The target is a DUF503 domain-containing protein from Lentisphaerota.

Target sequence: MLIGVLTIELEIPHAHSLKEKRRVINRVRDRVRGKFNAAIAEVDALDTWNYAVLGVCVVSNERRHANESLSKIASFVETLHDFSVTHFSTEFMQG

Starting minibinder: KSEKRSEDIKLFYKLLWKRFLEKAKEKGGGPEDFSEEEIMEIVDEALEELGEIRRKILEAKRKAS

The predicted pose of the binder on its target:
Amino acid sequence: MLIGVLTIELEIPHAHSLKEKRRVINRVRDRVRGKFNAAIAEVDALDTWNYAVLGVCVVSNERRHANESLSKIASFVETLHDFSVTHFSTEFMQG
Amino acid sequence: KSEKRSEDIKLFYKLLWKRFLEKAKEKGGGPEDFSEEEIMEIVDEALEELGEIRRKILEAKRKAS
């Protein structure tokens, strides 16, 4: 059993308040959760409205399966609008 | 590429481990006895707690300034 963690860095160039940022982030969360069996939340940069760091987690019995899921989620997020993805990173945790 | 992201992942690990231990004690078993749905619920709760901790820290800083 392992947990895959995908960290996503976003730029939101048209957000001019934390409220506008939150709307964009909530939309991303809703779309990911609606399509994938994955947990997602904002985990850093909470005081900046034009930048966000999201954490995405999946659970699997195989590293290959978890990596494929995170790759699909990363690709899906890149198809969404109103922000630009600037960085992805992946880590795996085994219990 | 940030040392800060590495520390956030370590905090997430601590929260996740804490929640797994709590659930294992409630069930009388170990992490291997959890269904995939139970594990995803625990992961979701830990990730939300991480975000809440970060929000509280940032709000405290804004009130202090």

All structures here were computed, and every effect on binding is a prediction rather than a measurement.

The first mutant carried Ile39→Met in the binder's second helix, where isoleucine rested against the target's Met1 and Val59. Predicted affinity stayed about level. The binder shifted, with methionine reaching target Asn37, Ala38 and Val59, apparently an even trade. The starting design remained the parent, the best design so far and the base for the next mutant.

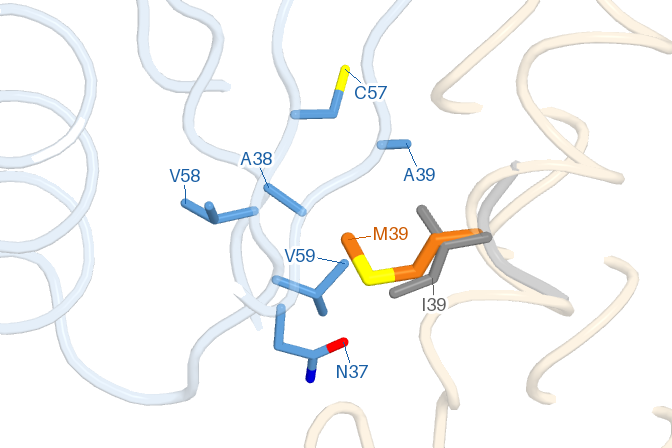
Ile39→Met with the old binder overlaid on the new pose, showing the old side chain in gray, the new in orange, and target residues including Asn37, Ala38 and Val59 in blue. Here and below, any dashes link polar atoms that lie close in one sampled model; the discussion ignores those that don't recur across predictions.

Asp8→Arg changed a first-helix residue that sat close to the target's Asp44. Predicted affinity rose sharply, and this mutant became the parent. Arginine formed a salt bridge with that aspartate and leaned on target Val43. Replacing repulsion between two negative charges with attraction was the likely reason.

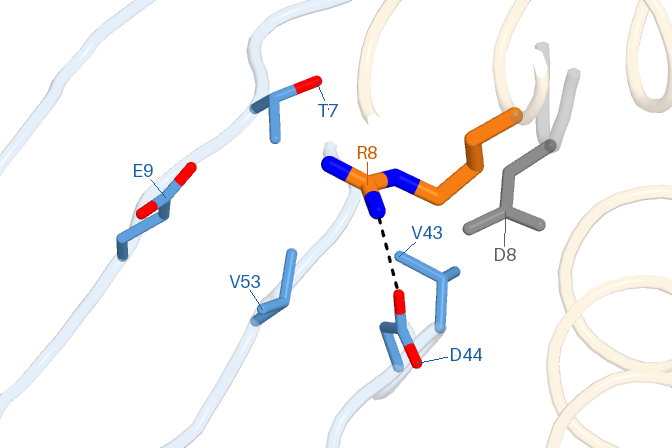
Asp8→Arg beside target Glu9, Val43 and Asp44.

Phe20→Ile/Ile39→Met altered one residue in each helix. Both had touched the target's Ile3, and Ile39 also met its Met1 and Val59. The predicted effect was positive, and both changes were kept. Methionine held the same partners, Ile20 only grazed target Gly95, and binder Trp17 settled against that glycine. Since Ile39→Met had been neutral in an earlier parent, a smaller residue at 20 may have helped, though it was never tested alone.

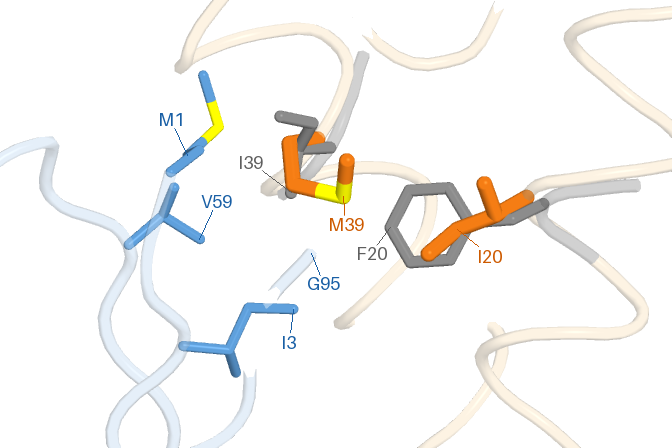
Phe20→Ile/Ile39→Met with target Met1, Ile3, Val59 and Gly95.

At the binder's N-terminus, Lys1→Met replaced a residue with no lasting hold on the target. Predicted binding was essentially unchanged, and the parent stayed. Methionine found no steady partner either, which probably explained the indifference.

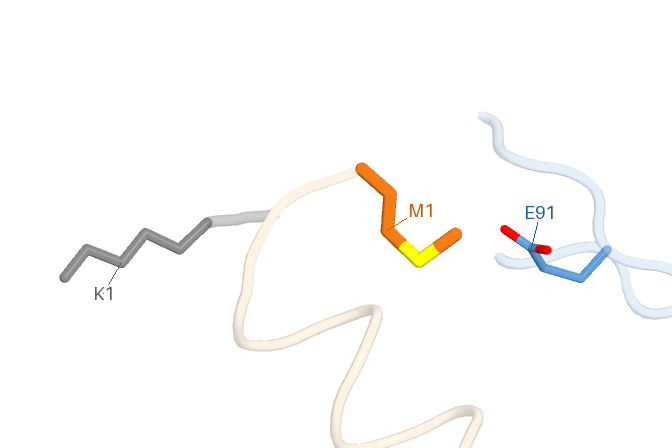
Lys1→Met and target Glu91, with the old binder overlaid on the new pose.

Next came Lys4→Gly/Met40→Gln. In the first helix, Lys4 had paired with target Asp44; in the second, Met40 lay against target Asn37, Ala38, Val58 and Val59. The pair was predicted to impair binding severely and was dropped. Glycine lost the salt bridge, while glutamine exchanged much of the packing for hydrogen bonds to the backbone of target Cys57 and Val59. Either loss could have mattered, as could glycine's tendency to loosen helices.

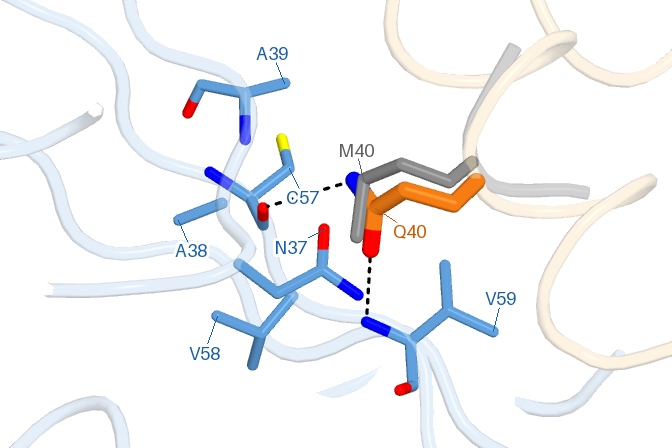
Met40→Gln among target Asn37, Ala38, Cys57 and Val59.

Leu58→Ala shortened a side chain late in the second helix that touched the target loop at Ala45, Leu46 and Asp47. Predicted affinity fell, so leucine stayed. Alanine made no steady contact, suggesting that it was too short to reach the loop in this parent.

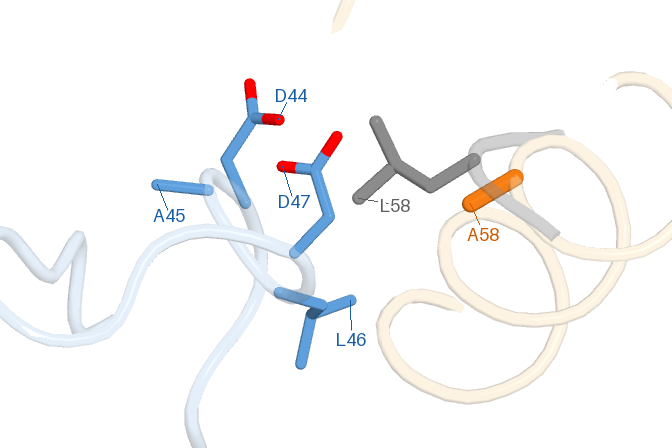
Leu58→Ala beside target Ala45, Leu46 and Asp47.

Arg8→Met/Arg54→Val replaced an arginine on each helix, both salt-bridged to target Asp44 and touching target Val43. This mutant was expected to reduce affinity and was set aside. Met8 still met target Val43, and Val54 touched target Asp44 and Leu46, but both bridges vanished, along with the one from binder Lys4. Lost charge pairing was a plausible cause, though the two changes could not be separated.

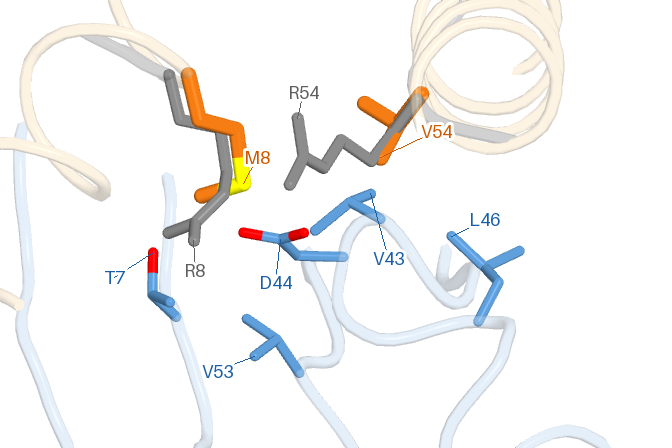
Arg8→Met/Arg54→Val around target Val43, Asp44 and Leu46.

Leu50→Phe put a ring where a second-helix leucine met the target's Val43. The predicted effect was negative, and the parent stood. Phenylalanine kept that contact, but binder Lys4, Arg8 and Ile9 each lost one. The extra bulk may have disturbed the seating of the neighboring helix.

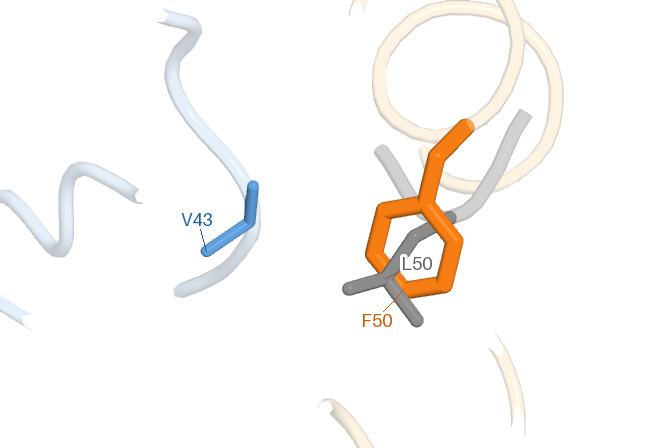
Leu50→Phe next to target Val43.

Leu58→Phe returned to the leucine lying along target Ala45, Leu46 and Asp47. It was predicted to impair binding and was not kept. Of those three residues, the ring touched only Asp47. Leucine seemed to fit this parent's pose better than either a smaller or a larger side chain.

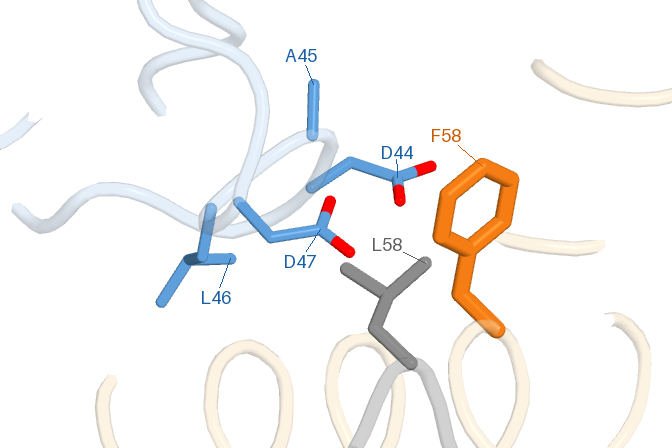
Leu58→Phe beside target Ala45, Leu46 and Asp47.

Arg8→Ser/Tyr13→Arg/Leu47→Ala spanned both helices. Arg8 had bridged to target Asp44, Tyr13 touched target Met93, and Leu47 covered a patch of target sheet formed by Ala39, Ile40, Ala41, Val43, Gly55 and Cys57. Predicted affinity fell steeply, and none of the changes survived. Serine hydrogen-bonded to the backbone of target Val43 and Arg13 still reached Met93, but Ala47 merely brushed Ala41. Losing a salt bridge and broad hydrophobic packing together probably accounted for the drop.

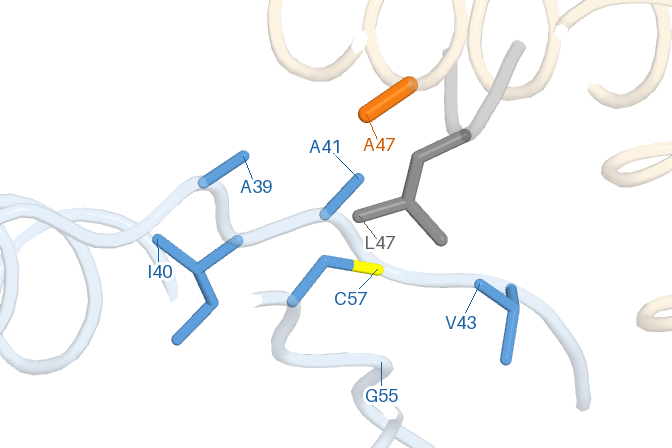
Leu47→Ala over target Ala39, Ile40, Ala41, Val43, Gly55 and Cys57.

Met40→Gln/Arg54→Leu/Leu58→Ala ran along the second helix, where the old residues met the target around Val59, Asp44 and Leu46, respectively. The combination was expected to reduce affinity, leaving the parent in place. Glutamine again bonded to the target backbone, and Leu54 and Ala58 both touched target Leu46, with no salt bridge left at 54. Leu58→Ala had already been unfavorable alone and may have contributed here.

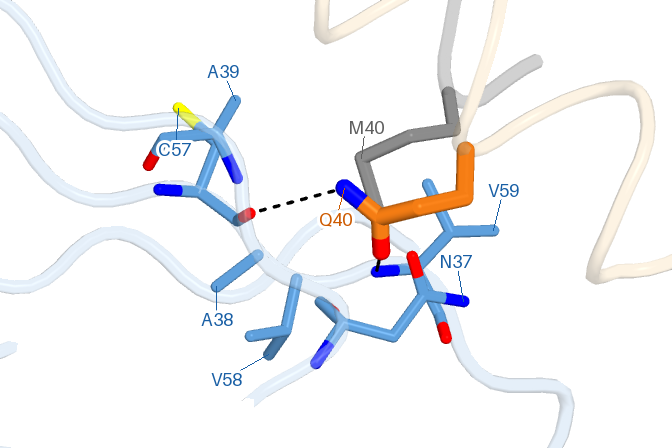
Met40→Gln with target Asn37, Cys57, Val58 and Val59.

Tyr13→Phe/Leu47→Phe took the hydroxyl off the tyrosine beside target Met93 and enlarged the residue covering the target's sheet. The predicted effect was negative, so neither was adopted. Phe47 kept leucine's partners, but the binder moved, Phe13 turned to target Val5, and first-helix contacts were reshuffled. A ring at 47 might have forced the move, although the missing hydroxyl could also have mattered.

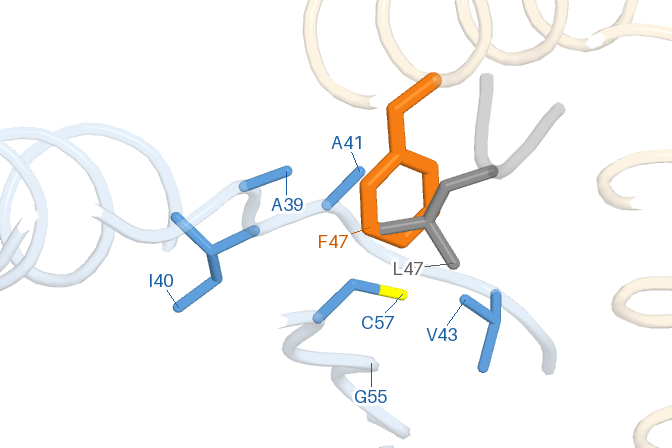
Leu47→Phe over target Ala39, Ala41, Val43 and Cys57.

Arg54→Leu was then tested alone, replacing the arginine that lay against target Val43 and Leu46 and paired with target Asp44. Predicted affinity rose, making this the new parent. Leucine rested on Leu46, while binder Arg5 picked up a bridge to Asp44 and binder Lys4 lost its own. A hydrophobic partner for Leu46 apparently paid off while the first helix supplied the positive charge. In hindsight, the preceding triple mutant probably suffered from its changes at 40 or 58.

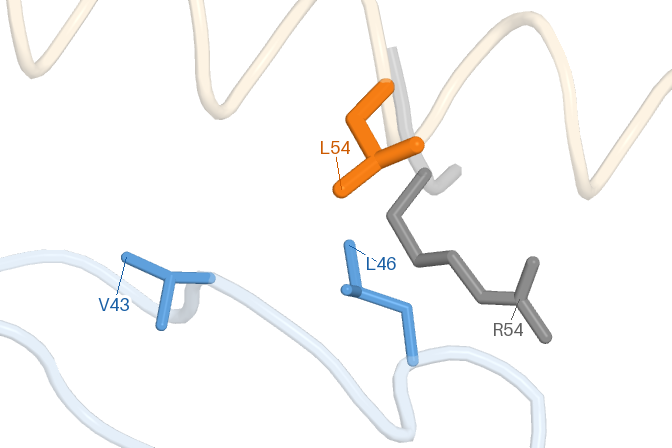
Arg54→Leu near target Val43 and Leu46, with the old binder overlaid on the new pose.

Leu54→Phe/Leu58→Ala changed two binder leucines that both touched the target's Leu46. The predicted effect was strongly negative, and the mutant was discarded. Phe54 went to target Val43 and Ala58 to target Asp47, so neither held Leu46, and binder Arg5 lost its bridge to target Asp44. A looser grip on this loop was the likely cost.

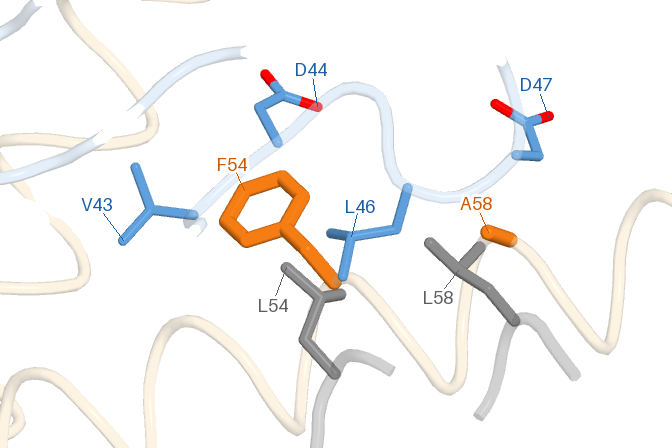
Leu54→Phe/Leu58→Ala with target Val43, Asp44, Leu46 and Asp47.

Tyr13→Lys/Leu54→Phe/Arg55→Lys followed. In this parent, Tyr13 lay against target Val5, Glu91 and Met93 and hydrogen-bonded to target Thr7. Leu54 and Arg55 touched target Leu46, with Arg55 also near the like-charged target Arg22. The mutant was expected to reduce affinity greatly and went no further. Lys13 gained a salt bridge to Glu91 but gave up Val5 and Thr7, and both other positions let go of Leu46. The new charge pair seemingly could not repay the lost packing.

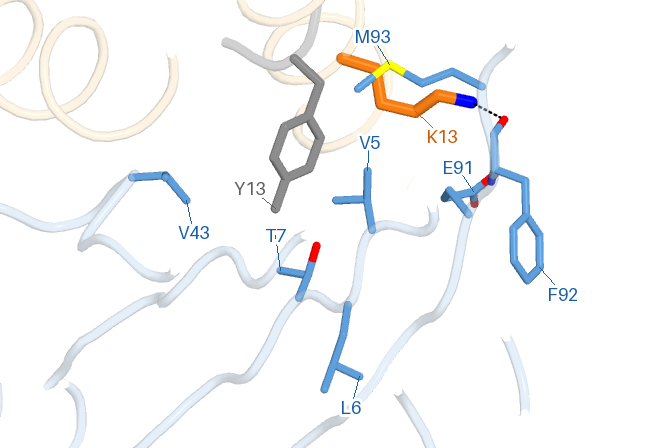
Tyr13→Lys among target Val5, Thr7, Glu91 and Met93.

Lys1→Met/Glu32→Asp/Leu58→Ala combined widely spaced changes. By now Lys1 formed a salt bridge with target Glu9 and touched target His87, Glu32 in the binder's connecting loop had no steady partner, and Leu58 met only target Leu46. The trio was predicted to improve binding and became the parent. The new methionine lay against Glu9, Asp32 skimmed the target's Met1, and Ala58 still reached Leu46. That retained contact may explain why alanine was tolerated this time, but the contacts gave no clear reason for the gain.

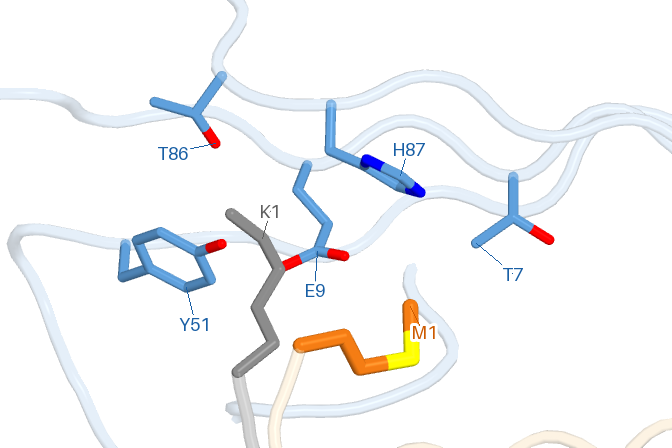
Lys1→Met near target Glu9, Tyr51 and His87.

Phe12→His swapped a first-helix ring resting on target Val43 for a more polar one. Predicted affinity hardly moved, and phenylalanine was retained. Histidine hydrogen-bonded to that valine's backbone while binder Tyr13 gained contact with it, perhaps offsetting the lost packing.

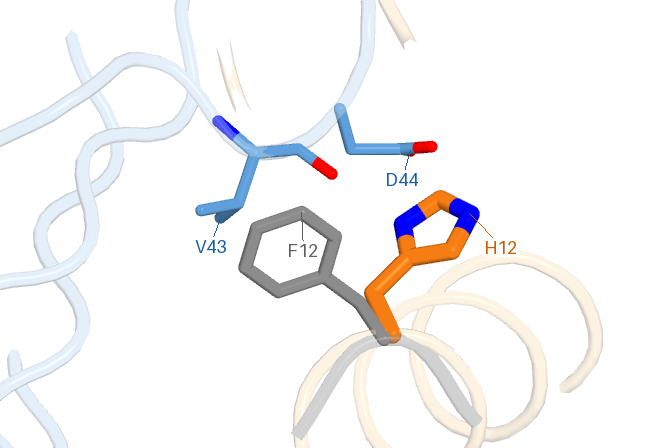
Phe12→His beside target Val43 and Asp44.

The best design overall carried Lys1→Met/Asp8→Arg/Phe20→Ile/Glu32→Asp/Ile39→Met/Arg54→Leu/Leu58→Ala. Its interface was modeled with confidence, and it was predicted to bind far better than the start.

Final sequence: MSEKRSERIKLFYKLLWKRILEKAKEKGGGPDDFSEEEMMEIVDEALEELGEILRKIAEAKRKAS

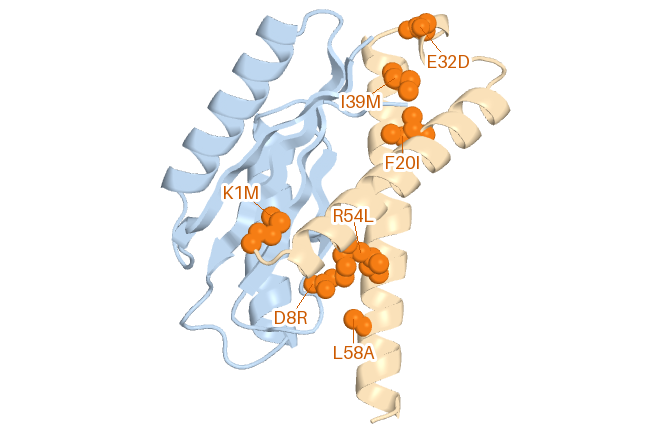
The final complex, with the target in pale blue, the binder in pale orange and side chains that differ from the start as orange spheres.

Against this target, the predictions favored positive charge on the binder's first helix facing target Asp44. Arginine in place of aspartate at position 8 was the clearest single gain, and binder Arg5 came to share that partner. They also favored moderately sized hydrophobic residues along the second helix: Met40 by target Val59, Leu47 on the sheet, Leu50 nearby and Leu54 on target Leu46. Tyrosine at 13 suited target Val5, Thr7 and Met93, while binder Trp17, Ile20 and Met39 covered the patch around target Met1 and Ile3. The support for positions 13, 20, 40 and 47 came only from combined changes, and Arg5 and Trp17 were never varied.

The predictions argued against an acidic residue at 8 and against losing contact with target Leu46. Every mutant with phenylalanine at 47, 50, 54 or 58 fared worse than its parent, as did those with glutamine at 40 or alanine at 47, though often alongside other changes. Alanine at 58 depended on its context, so a preference seen in one parent was worth retesting once its neighbors had changed.